User: The target is a sporulation protein from Eubacteriales: MQLPFNHNSLYDVPDVTPDIKKSSSKITIHDNHIIYIENYKCIISCSDTRILVKTKKNTISINGICLKIEYYCPEELKISGNILYINYE

The starting minibinder is: PLSLKEELVAAVQSMEGVFGEIIESSADHLYAARVFIEVVKEVVKSRERAYQAAIVFSSNLRSYAEERGPEHAEEDERAIEEVEKFLRELN

The predicted pose of the binder on its target:
């Protein structure tokens, strides 16, 4: 009778790895023209004067003129335009 | 009460519409995604505005797919794929 070689190594799976970037979002701002947001949850809404981004802890309101989302992927988004101010809501 | 299509038209035309509430209240995310794409093609003339709307919709769809979990995964993956395909067509 064969014993599985640790074919069931599922029992030896390492514990859940702590999320090193767990609850925080990172916002990077280049002058008043470009914002990168990492670890966001979703983009609530987008207009040329206001973009609302939900993170785990807050909603970030980016306010400006001629705002647009340049690209989006699950981990990062890039916003461009003329940024006037940023609120947490 | 507004139909799904009517809600999506309003959200798309305002560009400040909140797609998340529409998606959350929809029992069928794949149907919602298909109606969204139809609406954008019908009422949005600017490719740039269509692209922005599709990004926002896709972002909300992914968020609610994660939230409702694996028992809906097949439907949600198909819905996400349809919107992502549409995004690629828009550039």
């Amino acid at each position: 009778m064969q014993l599985p070689f640790n074919h069931n190594s599922l029992y030896d799976v390492p514990d859940v790895t702590p999320d090193i970037k767990k609850s925080s979002s990172k916002i990077t701002i280049h002058d008043n023209h470009i914002i990168y947001i990492e670890n966001y949850k979703c983009i609530i809404s987008c207009s040329d004067t206001r973009i609302l981004v939900k993170t785990k802890k807050n909603t970030i309101s980016i306010n400006g003129i001629c705002l647009k989302i340049e690209y989006y992927c699950p981990e990062e988004l890039k916003i461009s335009g003329n940024i006037l101010y940023i609120n947490y809501e | 009460p507004l139909s799904l299509k009517e809600e999506l038209v309003a959200a798309v035309q305002s560009m400040e519409g909140v797609f998340g509430e529409i998606i959350e209240s929809s029992a069928d995310h794949l149907y919602a995604a298909r109606v969204f794409i139809e609406v954008v093609k019908e009422v949005v003339k600017s490719r740039e505005r269509a692209y922005q709307a599709a990004i926002v919709f896709s972002s909300n769809l992914r968020s609610y797919a994660e939230e409702r979990g694996p028992e809906h995964a097949e439907e949600d993956e198909r819905a996400i794929e349809e919107v992502e395909k549409f995004l690629r067509e828009l550039n």

All structures and binding outcomes here are computational estimates, not measurements.

With the starting binder as the reference, what does the substitution V56L do?

Reply: V56, in binder helix 4, rests against target I43. Predicted binding is essentially unchanged. Leucine also reaches target S45 and C46, but contacts lost elsewhere may offset that gain.

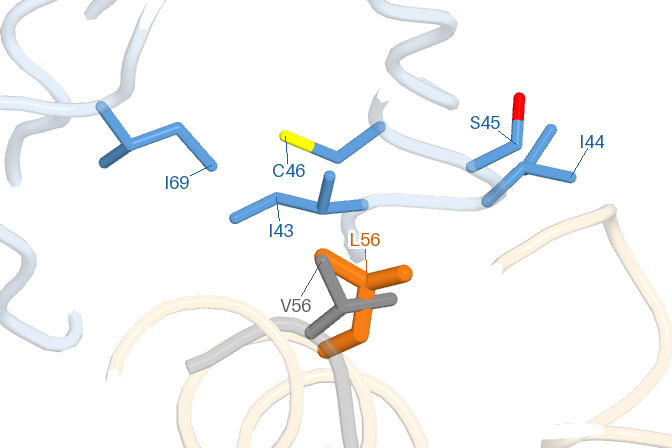
V56L beside target I43, S45 and C46, with the old side chain gray, the new one orange and target residues blue. Dashes in these pictures mark polar contacts in a single prediction; only those that persist from model to model count as bonds in the text.

User: What about Q52K+I55M?

Reply: In helix 4, Q52 touches target K68 and hydrogen-bonds to the I69 backbone, while I55 meets target I69 and Y72. Predicted binding is greatly reduced. The model finds no reliable placement, and neither substitution can be blamed individually.

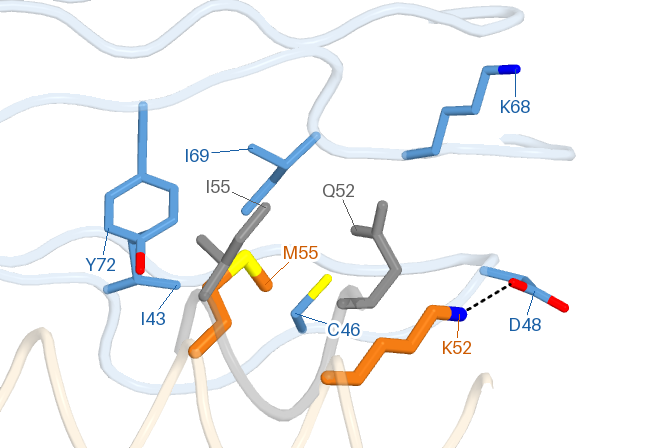
Q52K+I55M, with target K68, I69 and Y72.

User: And Q52E+R62Y?

Reply: This replaces the same glutamine along with R62, a helix 4 residue hydrogen-bonded to target Y72. The variant scores about level with the reference. The binder shifts, bringing E52 to target C46 and Y62 to target P74, which may compensate for the lost bonds.

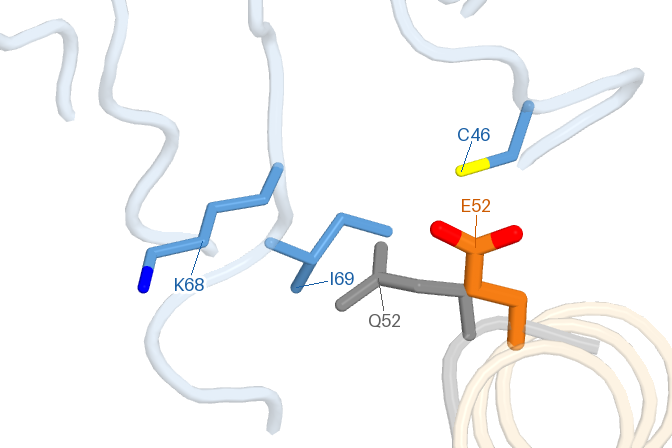
Q52E, with target C46, K68 and I69.

User: How does M15L fare?

Reply: M15 sits in a binder loop, grazing target C46 and S47. Predicted binding is about the same. Leucine stays equally peripheral, which probably explains why.

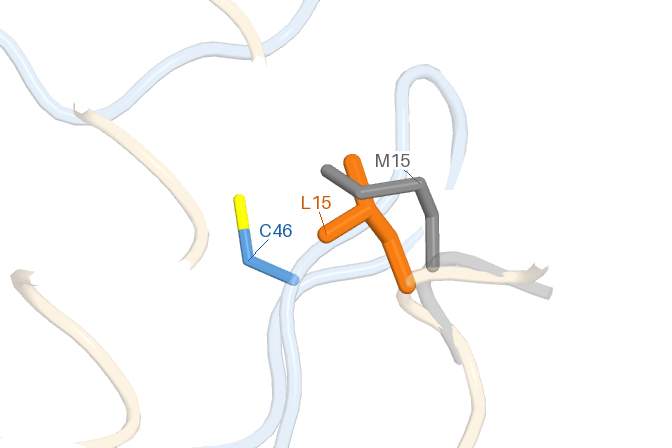
M15L near target C46.

User: What happens with N60T+R62E?

Reply: N60, in helix 4, hydrogen-bonds to the target's I43 backbone, and R62 to target Y72. This variant is a poorer predicted binder, with no dependable docking. Disrupting those bonds is a plausible cause.

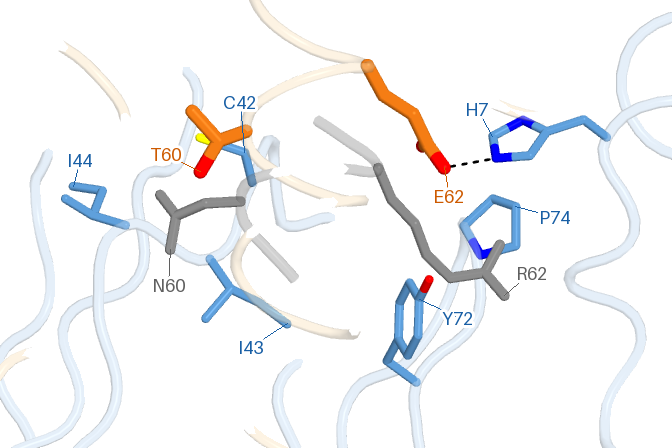
N60T+R62E, with target I43, Y72 and P74.

User: And S59K?

Reply: S59, in helix 4, nestles among target C42, I43 and Y72 and hydrogen-bonds to the I43 backbone. The variant is far less likely to bind, by the model. No trustworthy complex emerges; lysine is probably too long for this space.

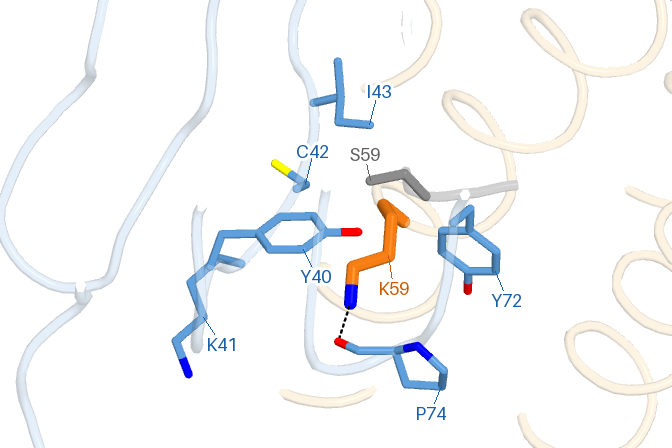
S59K, with target C42, I43 and Y72.

User: What does N60E do?

Reply: It replaces the asparagine bonded to the target's I43 backbone. Predicted binding is reduced. Glutamate only skims target C42, I43 and I44, and binder R62 loses its bond to target Y72. The strand may need a hydrogen-bond donor here, which asparagine's amide offers and a carboxylate does not.

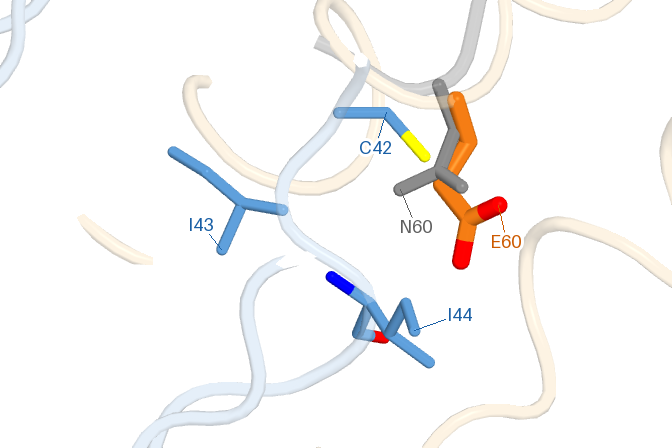
N60E beside target C42, I43 and I44.

User: What about S59P?

Reply: This exchanges the serine lying against target C42, I43 and Y72. The result is far inferior by the score, and its placement is uncertain. Proline lacks the hydroxyl and may also distort the helix.

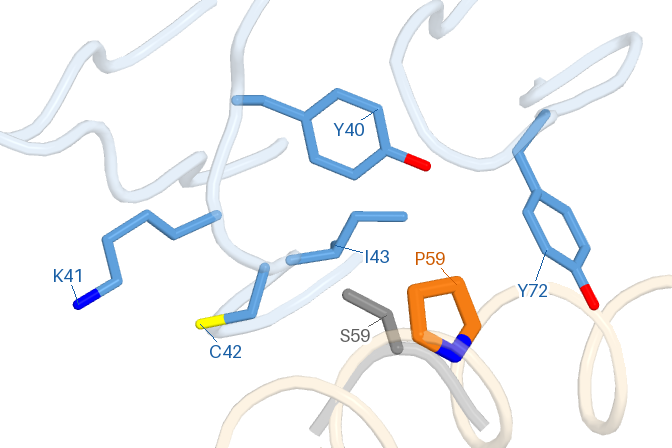
S59P, with target C42, I43 and Y72.

User: And S59M?

Reply: Again the serine bonded to target I43 is replaced. Predicted binding is sharply reduced, with no convincing bound arrangement. Methionine is uncharged and suits helices, so the three replacements together suggest a need for serine's small size, its hydrogen bond, or both.

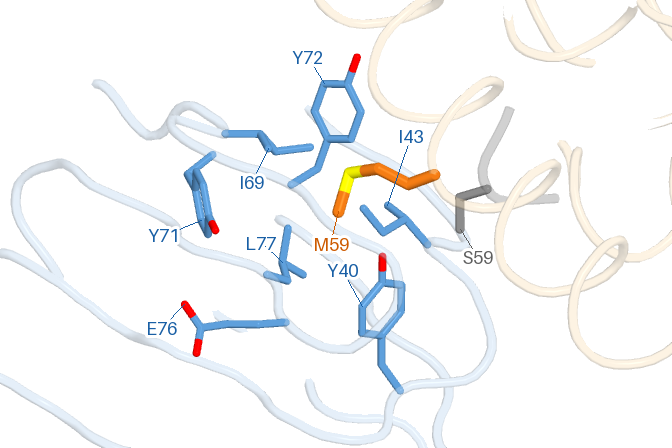
S59M, with target I43, I69 and Y72.

User: How does E16S+E84F compare?

Reply: Binder loop residue E16 brushes target S45 and S47, while E84, in helix 5, just reaches target Y72. Predicted binding hardly moves. S16 lightly touches target I44 and S45, and F84 has no consistent partner, so little seems to be gained or lost.

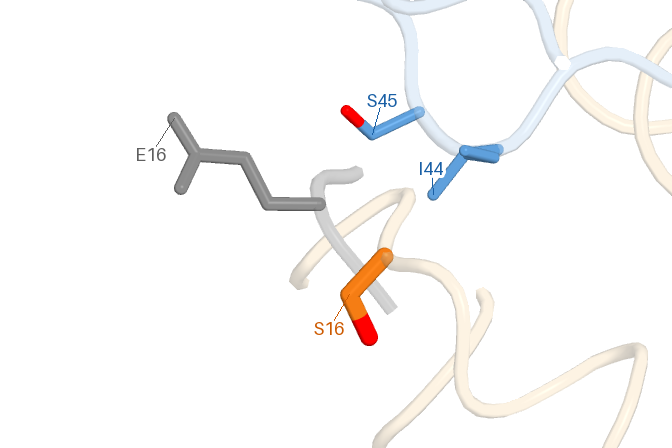
E16S near target I44 and S45, with the old binder overlaid on the new pose.

User: What about V56M?

Reply: The valine contacts target I43. With methionine, the variant is a comparable predicted binder. M56 extends to target S45 and C46, and the binder loop gains backbone bonds to target I44 and C46. Binder Q52 loses target K68 and R62 its bond to target Y72, perhaps cancelling the benefit.

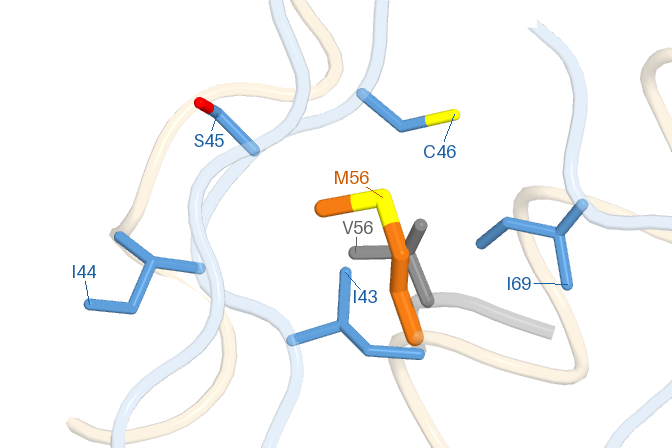
V56M beside target I43, S45 and C46.

User: And E16T?

Reply: E16 lies at the fringe of target S45 and S47. The model sees no real difference. Threonine only grazes S45, and a new backbone bond between binder M15 and target C46 apparently adds little.

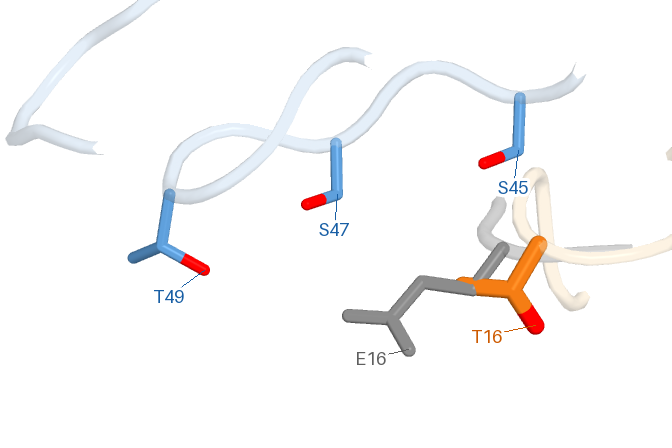
E16T near target S45 and S47.

User: What does V56L+E84A give?

Reply: V56 leans on target I43, and E84 is marginally in reach of target Y72. Predicted binding is effectively unchanged. L56 adds target S45 and C46, A84 makes no lasting contact, and the loop gains backbone bonds. Binder Q52 and S63 lose contact with target K68 and C42 respectively, suggesting another even trade.

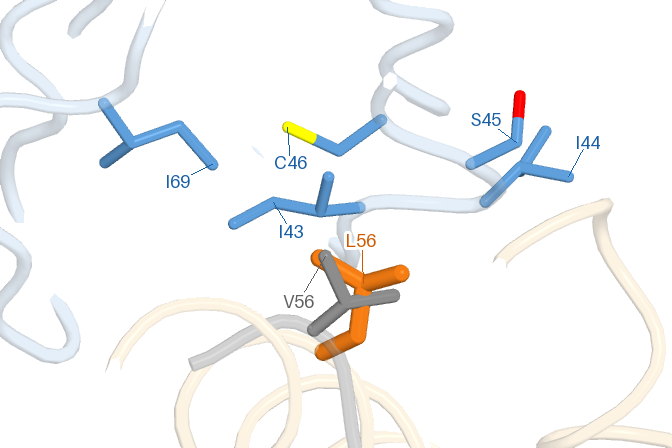
V56L, with target I43, S45 and C46.

User: How about S63Y?

Reply: S63, in helix 4, touches target C42. Predicted binding is greatly improved, and this variant becomes the reference. Tyrosine lies against target K41, C42 and K54 and hydrogen-bonds to K54. Its ring probably covers the lysines' hydrocarbon stems, which serine is too short to reach.

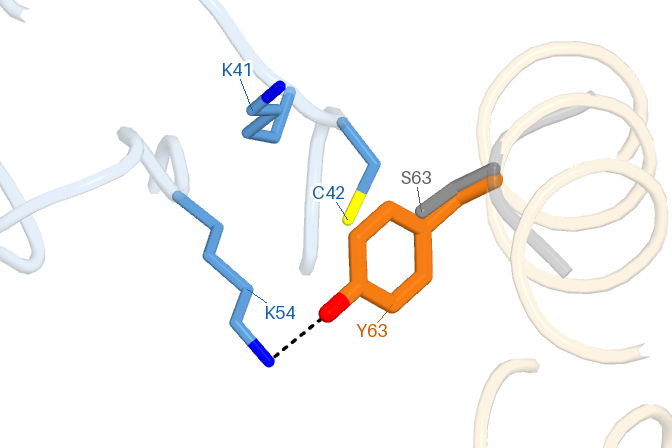
S63Y beside target K41, C42 and K54.

User: What does R49H+Y63D do to that reference?

Reply: R49, in helix 4, has no regular target partner, while Y63 meets target K41, C42 and K54. The variant is inferior by the score, so R49 and Y63 stay. H49 is likewise unengaged, and D63 keeps C42 and forms salt bridges with both lysines. Charge pairing seems a poor replacement for the ring's packing, although an effect of R49H cannot be excluded.

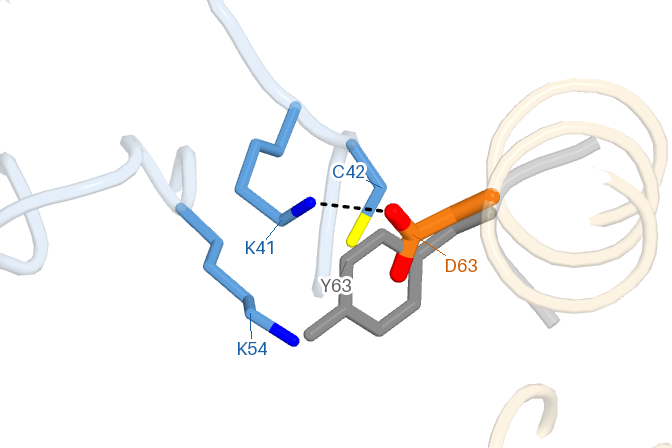
Y63D beside target K41, C42 and K54.

User: And Y51R+S58L?

Reply: Both are in helix 4: Y51 skims target I69 and E70, and S58 touches and hydrogen-bonds to target Y72. This is a better predicted binder and becomes the reference, retaining S63Y. R51 hydrogen-bonds to the target's I69 backbone, while L58 gives up serine's bond but sets a larger nonpolar surface against Y72. Either change, or both, could account for the gain.

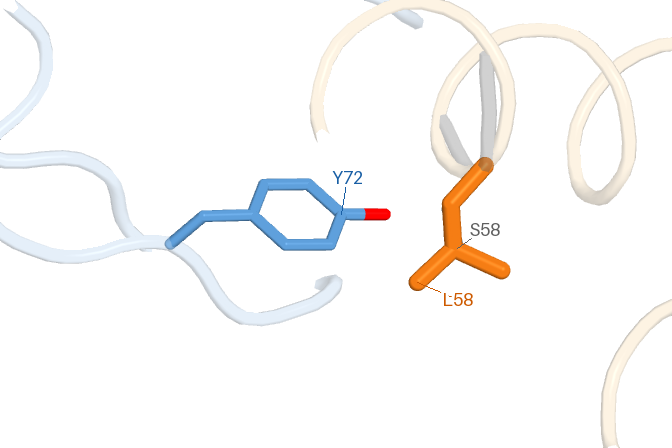
S58L beside target Y72.

User: What happens with G17F?

Reply: G17, in the binder loop, has only glancing contact with target I44 and S45. Predicted binding is improved, and the substitution is kept. F17 forms a backbone-to-backbone hydrogen bond with target C46. Binder E16 now rests on target S45 and forms a salt bridge with target R50, while binder V56 loses target I43. Since the new bond does not involve the ring, replacing flexible glycine may help by settling the loop against the strand.

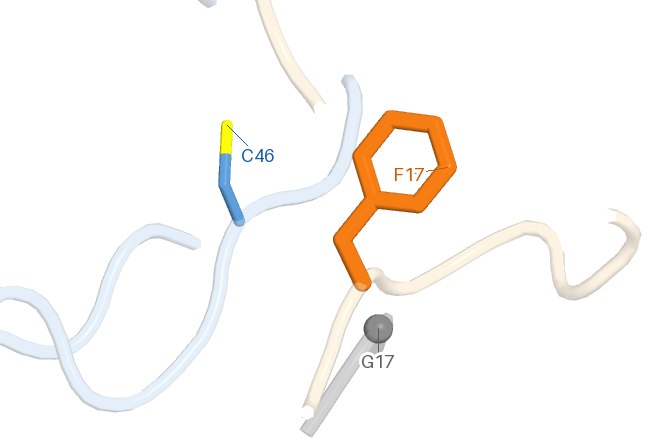
G17F beside target C46.

User: Which design ranks highest overall?

Reply: The one carrying G17F+Y51R+S58L+S63Y, a far better predicted binder than the start, with a confidently modelled interface. Its sequence is: PLSLKEELVAAVQSMEFVFGEIIESSADHLYAARVFIEVVKEVVKSRERARQAAIVFLSNLRYYAEERGPEHAEEDERAIEEVEKFLRELN

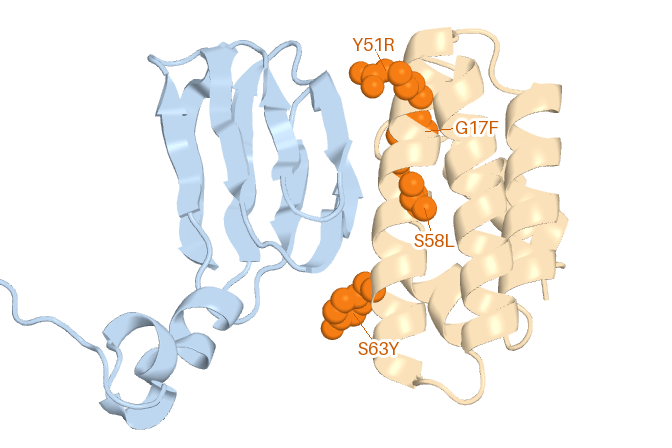
The final complex, with the target pale blue, the binder pale orange and the side chains that differ from the start as orange spheres.

User: What does this target want from a binder?

Reply: The predictions favor a helix that hydrogen-bonds to the backbone of the target's strands: binder S59 and N60 to target I43, and binder R51 and Q52 to target I69. Alongside these polar groups, nonpolar I55 and L58 cover target Y72, and binder R62 bonds to it, though R51 and L58 are assessed only as a pair. The largest gain comes from tyrosine at binder position 63, against target K41, C42 and K54. In the loop, phenylalanine at 17 is favored, with its backbone bonded to target C46 and acidic E16 paired with target R50.

The predictions argue against long side chains or proline at binder position 59, glutamate at 60, and the combinations Q52K+I55M, N60T+R62E and R49H+Y63D. Larger nonpolar residues at 56 add contacts without improving predicted binding. Above all, the model favors keeping a small serine at 59 and placing a broad tyrosine at 63.